The target is a YbaB/EbfC family nucleoid-associated protein from Nonomuraea: MSGFELNPRDIRPQDVERAEEQAERVEALLTELAGQDELLAEIVGTGRGDGGHVHAAVAADGRVLKVAIEPRAVREGSEALADEIVLTVRRAQQDALRQVDSLVRESLAEALPGTPLDPAELRERLGRLLD

The starting binder is a nanobody, numbered sequentially rather than by an antibody scheme: QLQLVESGGGLVQAGGSLRLSCTASGSANVMGWFRQGPGKEREFVAVILRYGGITYYVDSVKGRFTISRDNAKNTLYLQMNSLKSEDTAVYYCAAGVYRDGETTVYWGKGTRVTVSS

Folding the sequences together gives this model.
């Protein structure tokens, strides 16, 4: 594809205005997302196992903050406990990502009016995070 | 003052791949890649948040470009695959830092990517 070249004599006032407007929108996007990123630091996703005896909390970035194991869960054997922990952490990560999605969708709608959030893209990222 | 240093630009054939890097002198809430082609406006390419691994891409690069970041190293990456001549541009690293109720945006000097047909 040929590059789009502008001769200085062909530059129109509205071409300059569009460039300045786009730069302002780019900085506004970064400004809004940076502010919302601070709110993301407060998100805690939670999850429980099928038996209800294992609980997990994770941060917005998927980092595990806590795993709480009730004594009954330990008595069901080490393999069953390990499976329950994995399930519990994955559920907590799903919950954290749902909270992140809600917050970011609101921020993008405010920073870039008319740029629709793509729910399918967000769900795809959630699937990759859980794998 | 946050400093951003890009690297990894170069000349590549259409269909090829390139990986850009940007090292920041400190932590940033959001980092992203922007580009400016010859005679064009600076356009958004991709952004990634520090938390949650949230990414957004311009439609023209979806499925071809992957943005990522290593928060421990304060380093931002852009893996560019299946490059097209339309991807020829100067690529700028940018970062948003929220501090004390204000956000400051920082820009790198850019790294040039040329895709030959």

The site is mostly helical. The target offers a hydrophobic stretch (Val26, Leu30, Leu33, Ala34), an acidic pair (Asp37, Glu38), and a patch where Leu40 and Ala41 meet loop residues Ala60 and Asp61. All structures and outcomes here are computed, and none has been checked by experiment. Each mutant is built on the reference, meaning the best design so far.

## Mutant 1: positions 30 and 96

With aspartate in place of Val30 and threonine in place of Gly96, computed binding goes down. Val30 rests against the target's Leu30, Leu33 and Ala34, while Gly96 grazes Ala34. The mutant cannot be placed reliably; either a buried charge or crowding could be responsible.

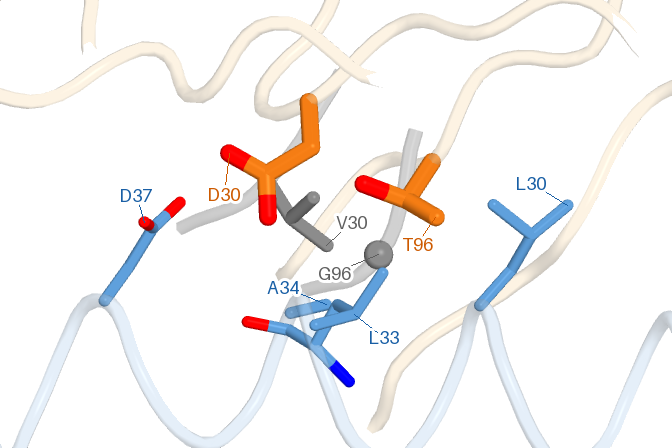
Aspartate in place of Val30 and threonine in place of Gly96, with old side chains gray, new ones orange, and target Leu30, Leu33, Ala34 and Asp37 blue. Only one of the repeated predictions is pictured each time, with dashes for its possible hydrogen bonds; the text goes by what most predictions agree on, which may be fewer bonds.

## Mutant 2: positions 29 and 47

Arginine in place of Asn29, with leucine in place of Val47, ranks worse. Asn29 hydrogen-bonds to target Asp37 and Glu38, and Val47 lightly contacts target Leu30 and Leu33. Arginine might seem suited to acidic neighbors, but no dependable complex emerges to show what either edit does.

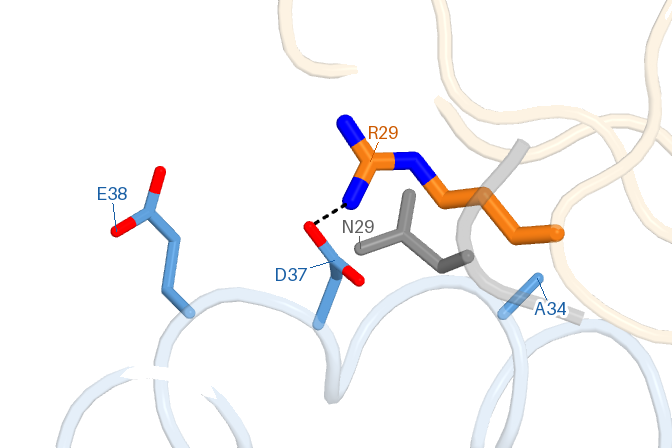
Arginine in place of Asn29, beside target Ala34, Asp37 and Glu38.

## Mutant 3: positions 53 and 103

Glutamate in place of Gly53 and leucine in place of Thr103 are predicted to weaken binding. Gly53 has no consistent partner, whereas Thr103 hydrogen-bonds to the backbone of target Thr31. Leucine lacks the hydroxyl for that, though the mutant's placement is too uncertain to assign a cause.

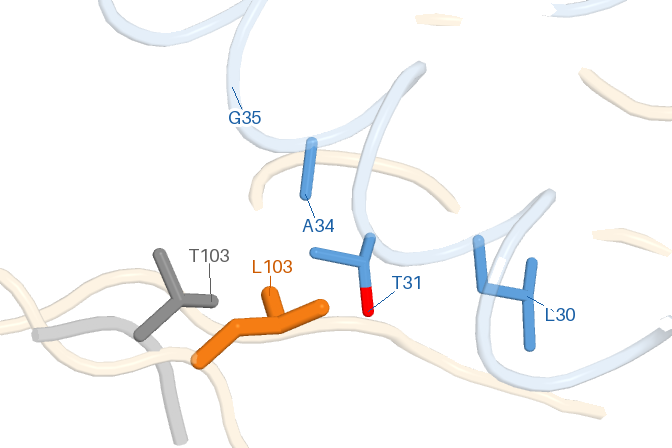
Leucine in place of Thr103, near target Thr31 and Ala34.

## Mutant 4: positions 29 and 51

Aspartate in place of Asn29 plus phenylalanine in place of Tyr51 lowers computed binding. Tyr51 lies against target Leu40, Ala41, Ala60 and Asp61. The new contacts are unresolved, but aspartate may be repelled by the target's acidic pair, to which Asn29 hydrogen-bonds.

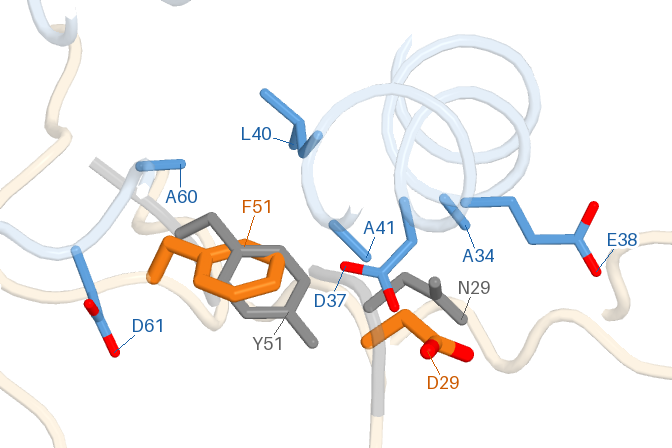
Aspartate in place of Asn29 and phenylalanine in place of Tyr51, with target Asp37, Glu38, Leu40 and Asp61.

## Mutant 5: positions 50 and 96

Threonine in place of Arg50, with arginine in place of Gly96, is predicted to diminish binding. Arg50's salt bridge to target Asp37 is removed, and a long side chain replaces a glycine near target Ala34. Either could matter, and there is no trustworthy arrangement to inspect.

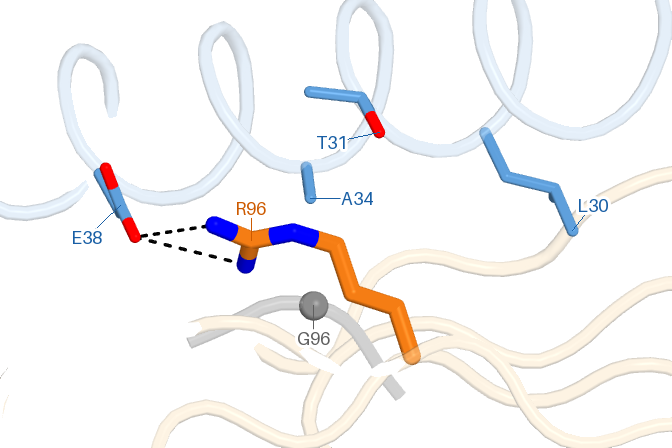
Arginine in place of Gly96, near target Leu30, Ala34 and Glu38.

## Mutant 6: positions 52 and 105

With leucine in place of Gly52 and phenylalanine in place of Val105, the nanobody is predicted to bind far more tightly, and it replaces the starting design as the reference. Gly52 only brushes target Asp61, but leucine reaches the target's Leu40, Ala60, Asp61 and Val100. Phe105 keeps valine's contacts with target Glu27 and Leu30 and adds Thr31, while binder Thr103 loses target Ala34. Covering more nonpolar surface probably explains the gain, although this pair cannot separate the two contributions.

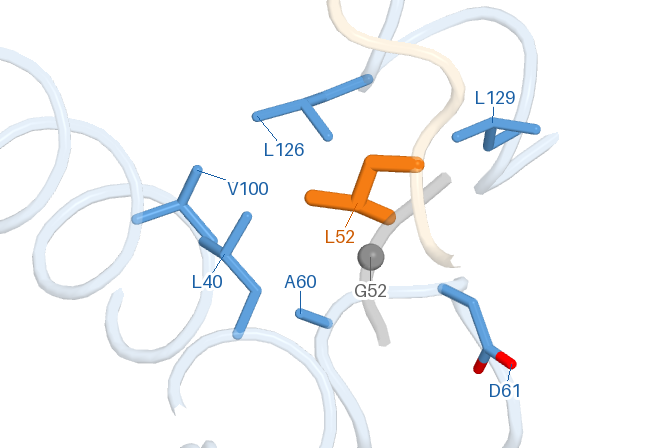
Leucine in place of Gly52, among target Leu40, Ala60, Asp61 and Val100.

## Mutant 7: positions 30 and 56

Leucine in place of both Val30 and Tyr56 ranks far worse. The nanobody shifts on the target: position 30 trades target Leu33 for Leu30, and position 56 leaves target Leu108 and Leu112 for Leu29. Binder Phe34 and Phe44 lose target Leu29, and binder Glu41 loses target Gln22. Both new residues are hydrophobic, so shape appears to matter too.

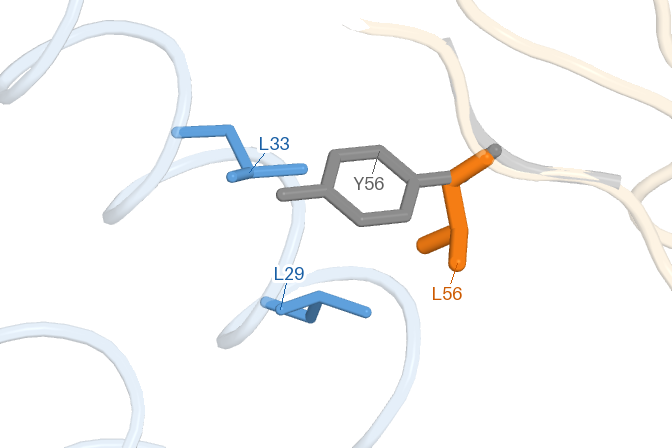
Leucine in place of Tyr56 near target Leu29 and Leu33, with the old binder overlaid on the new pose.

## Mutant 8: positions 51 and 53

Isoleucine in place of Tyr51 and serine in place of Gly53 send computed binding down. Their backbone hydrogen bonds, to target Asp37 and Arg125 respectively, survive. However, position 51 loses target Asp61, and neighboring Leu52 loses target Leu40. A ring at 51 may help seat this loop better than a branched side chain does.

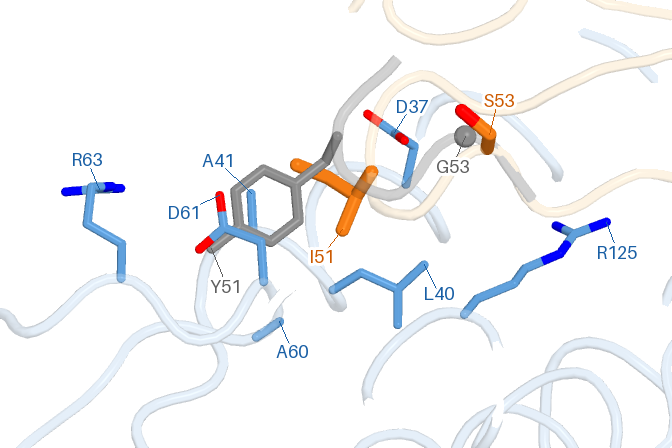
Isoleucine in place of Tyr51 and serine in place of Gly53, with target Asp37, Leu40, Asp61 and Arg125.

## Mutant 9: positions 50 and 98

Asparagine in place of Arg50 and arginine in place of Tyr98 are predicted to strengthen binding, and both join the reference. Position 50 gives up its salt bridge to target Asp37 but keeps the backbone hydrogen bond. Arg98 retains tyrosine's contacts with target Ala34 and Glu38, adding Gly35 and a salt bridge to Glu38. In effect, a positive charge moves from one target acid to the next, though either edit could supply the benefit.

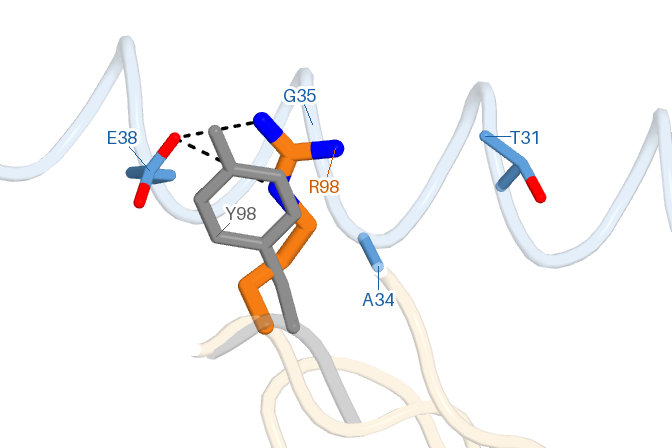
Arginine in place of Tyr98, beside target Ala34, Gly35 and Glu38.

## Mutant 10: positions 55 and 105

Arginine in place of Thr55, with leucine in place of Phe105, ranks about the same, so the reference stays. Thr55's hydrogen bond to target Arg125 gives way to a glancing contact, and position 105 loses target Thr31. Binder Ala94 and Trp107 pick up target Leu30, which may compensate.

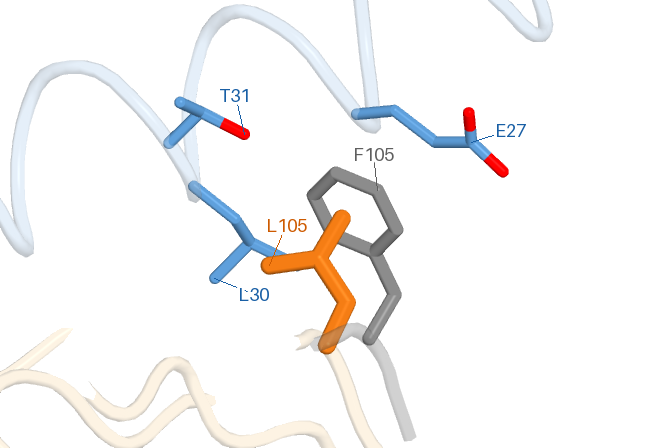
Leucine in place of Phe105, with target Glu27, Leu30 and Thr31.

## Mutant 11: positions 30 and 56

With tryptophan in place of Val30 and isoleucine in place of Tyr56, computed binding falls sharply. In the current reference, Val30 sits against target Leu33 and Ala34, while Tyr56 contacts target Leu33, Thr115 and Leu117 and hydrogen-bonds to Gln36. The mutant has no convincing placement. Tryptophan may be too bulky, and isoleucine may lack the ring's reach.

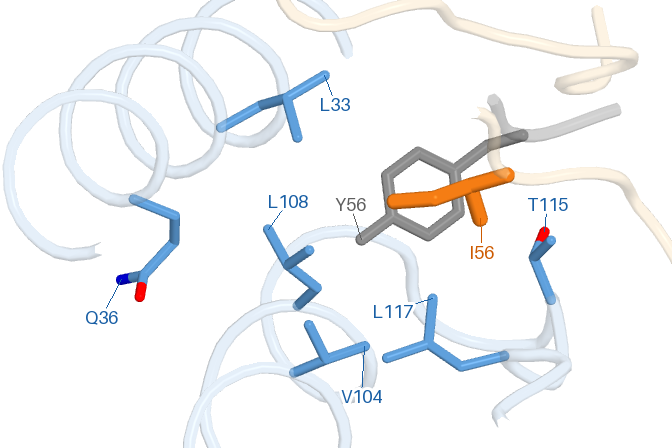
Isoleucine in place of Tyr56, near target Leu33, Gln36, Thr115 and Leu117.

## Mutant 12: positions 56 and 98

Phenylalanine in place of Tyr56 and leucine in place of Arg98 leave computed binding essentially level, and neither is kept. Phe56 exchanges tyrosine's partners for target Leu108 and Leu112. Leu98 still touches target Ala34 and Glu38, without a salt bridge. This suggests that neither that bridge nor tyrosine's hydrogen bond is essential.

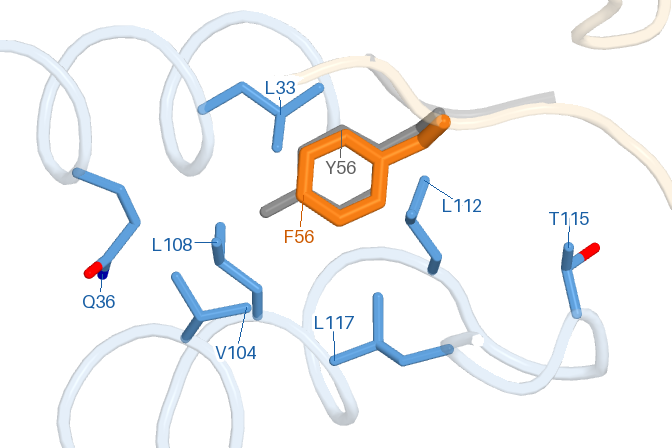
Phenylalanine in place of Tyr56, with target Gln36, Leu108 and Leu112.

## Mutant 13: positions 51 and 103

Proline in place of Tyr51 plus serine in place of Thr103 is predicted to weaken binding greatly. Tyr51 hydrogen-bonds through its backbone to target Asp37, and Thr103 touches target Thr31. Proline has no backbone NH and restricts loop geometry, making it the likelier cause, but the mutant's contacts cannot be established.

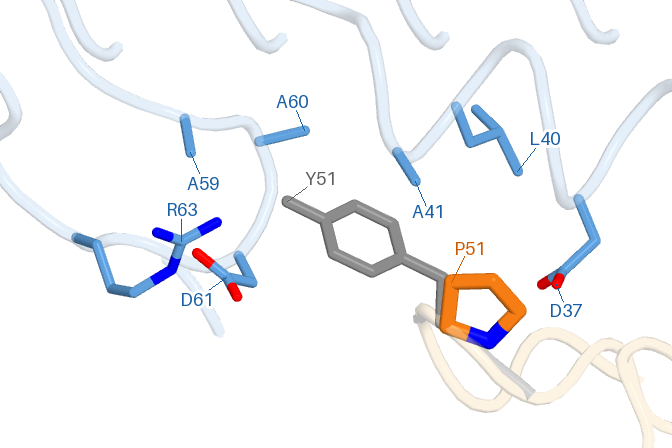
Proline in place of Tyr51, overlaid on the reference pose near target Asp37, Leu40 and Asp61.

## Mutant 14: positions 51 and 105

Phenylalanine in place of Tyr51 and valine in place of Phe105 make little difference to predicted binding, leaving the reference unchanged. Phe51 preserves the backbone bond to target Asp37 and the contacts with Leu40, Ala41 and Asp61. Position 105 loses target Thr31, and binder Arg98 loses target Ala34. Since the original valine is tolerated here, Leu52 looks like the main contributor in mutant 6, although it is never added alone.

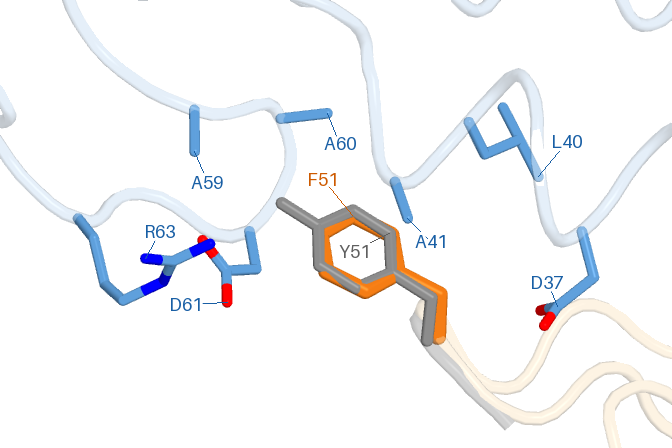
Phenylalanine in place of Tyr51, beside target Asp37, Leu40, Ala41 and Asp61.

## Mutant 15: positions 54 and 103

Carrying tyrosine in place of Ile54 and serine in place of Thr103, this mutant is predicted to bind more weakly. Position 54 moves from target Leu122 to Leu40, Val104 and Arg125, while binder Tyr56 loses target Leu117. Ser103 still touches target Thr31. These contacts do not clearly explain the decline.

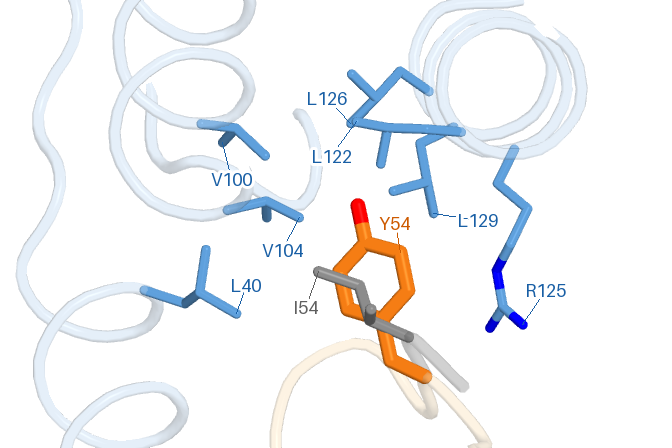
Tyrosine in place of Ile54, among target Leu40, Val104, Leu122 and Arg125.

## Mutant 16: positions 52 and 56

Aspartate in place of Leu52, with phenylalanine in place of Tyr56, ranks far worse, and no reliable complex is predicted. Phe56 is tolerated in mutant 12, which points toward Asp52. It would put a negative charge against target Leu40 and Val100, next to the already negative Asp61.

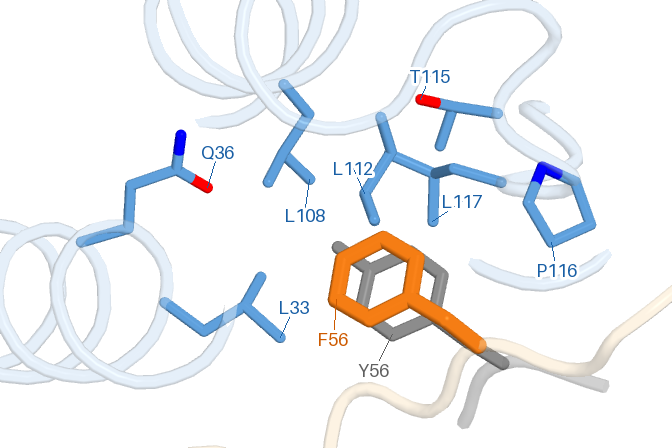
Phenylalanine in place of Tyr56, near target Leu33, Gln36, Thr115 and Leu117.

## The resulting design

The best design is mutant 9: QLQLVESGGGLVQAGGSLRLSCTASGSANVMGWFRQGPGKEREFVAVILNYLGITYYVDSVKGRFTISRDNAKNTLYLQMNSLKSEDTAVYYCAAGVRRDGETTFYWGKGTRVTVSS

It carries Asn50, Leu52, Arg98 and Phe105 and ranks far better than the start, with moderate confidence in its predicted interface.

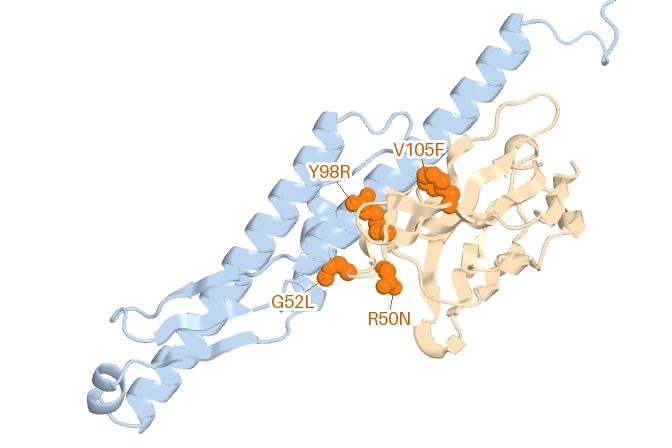
The whole final complex, with the target pale blue, the binder pale orange and the side chains that differ from the start as orange spheres.

Because every edit comes paired, preferences at single positions are inferences. The predictions favor a hydrophobic side chain such as leucine at binder position 52, facing target Leu40, Ala60 and Val100. Next to it they favor an aromatic ring at 51, with the backbones of 50 and 51 bonded to target Asp37. Along the hydrophobic stretch, they favor a compact valine at 30 and an aromatic residue at 56. Asn50 with Arg98 suits the acidic pair, though 98 also appears to accept leucine, and 105 tolerates several hydrophobic sizes.

The changes to avoid, on these predictions, are acidic residues at binder positions 30 or 52, proline or isoleucine at 51, and a larger residue at 30 combined with loss of the ring at 56. Every mutant altering Asn29, Gly53, Gly96 or Thr103 also ranks worse, so the predictions favor leaving those in place.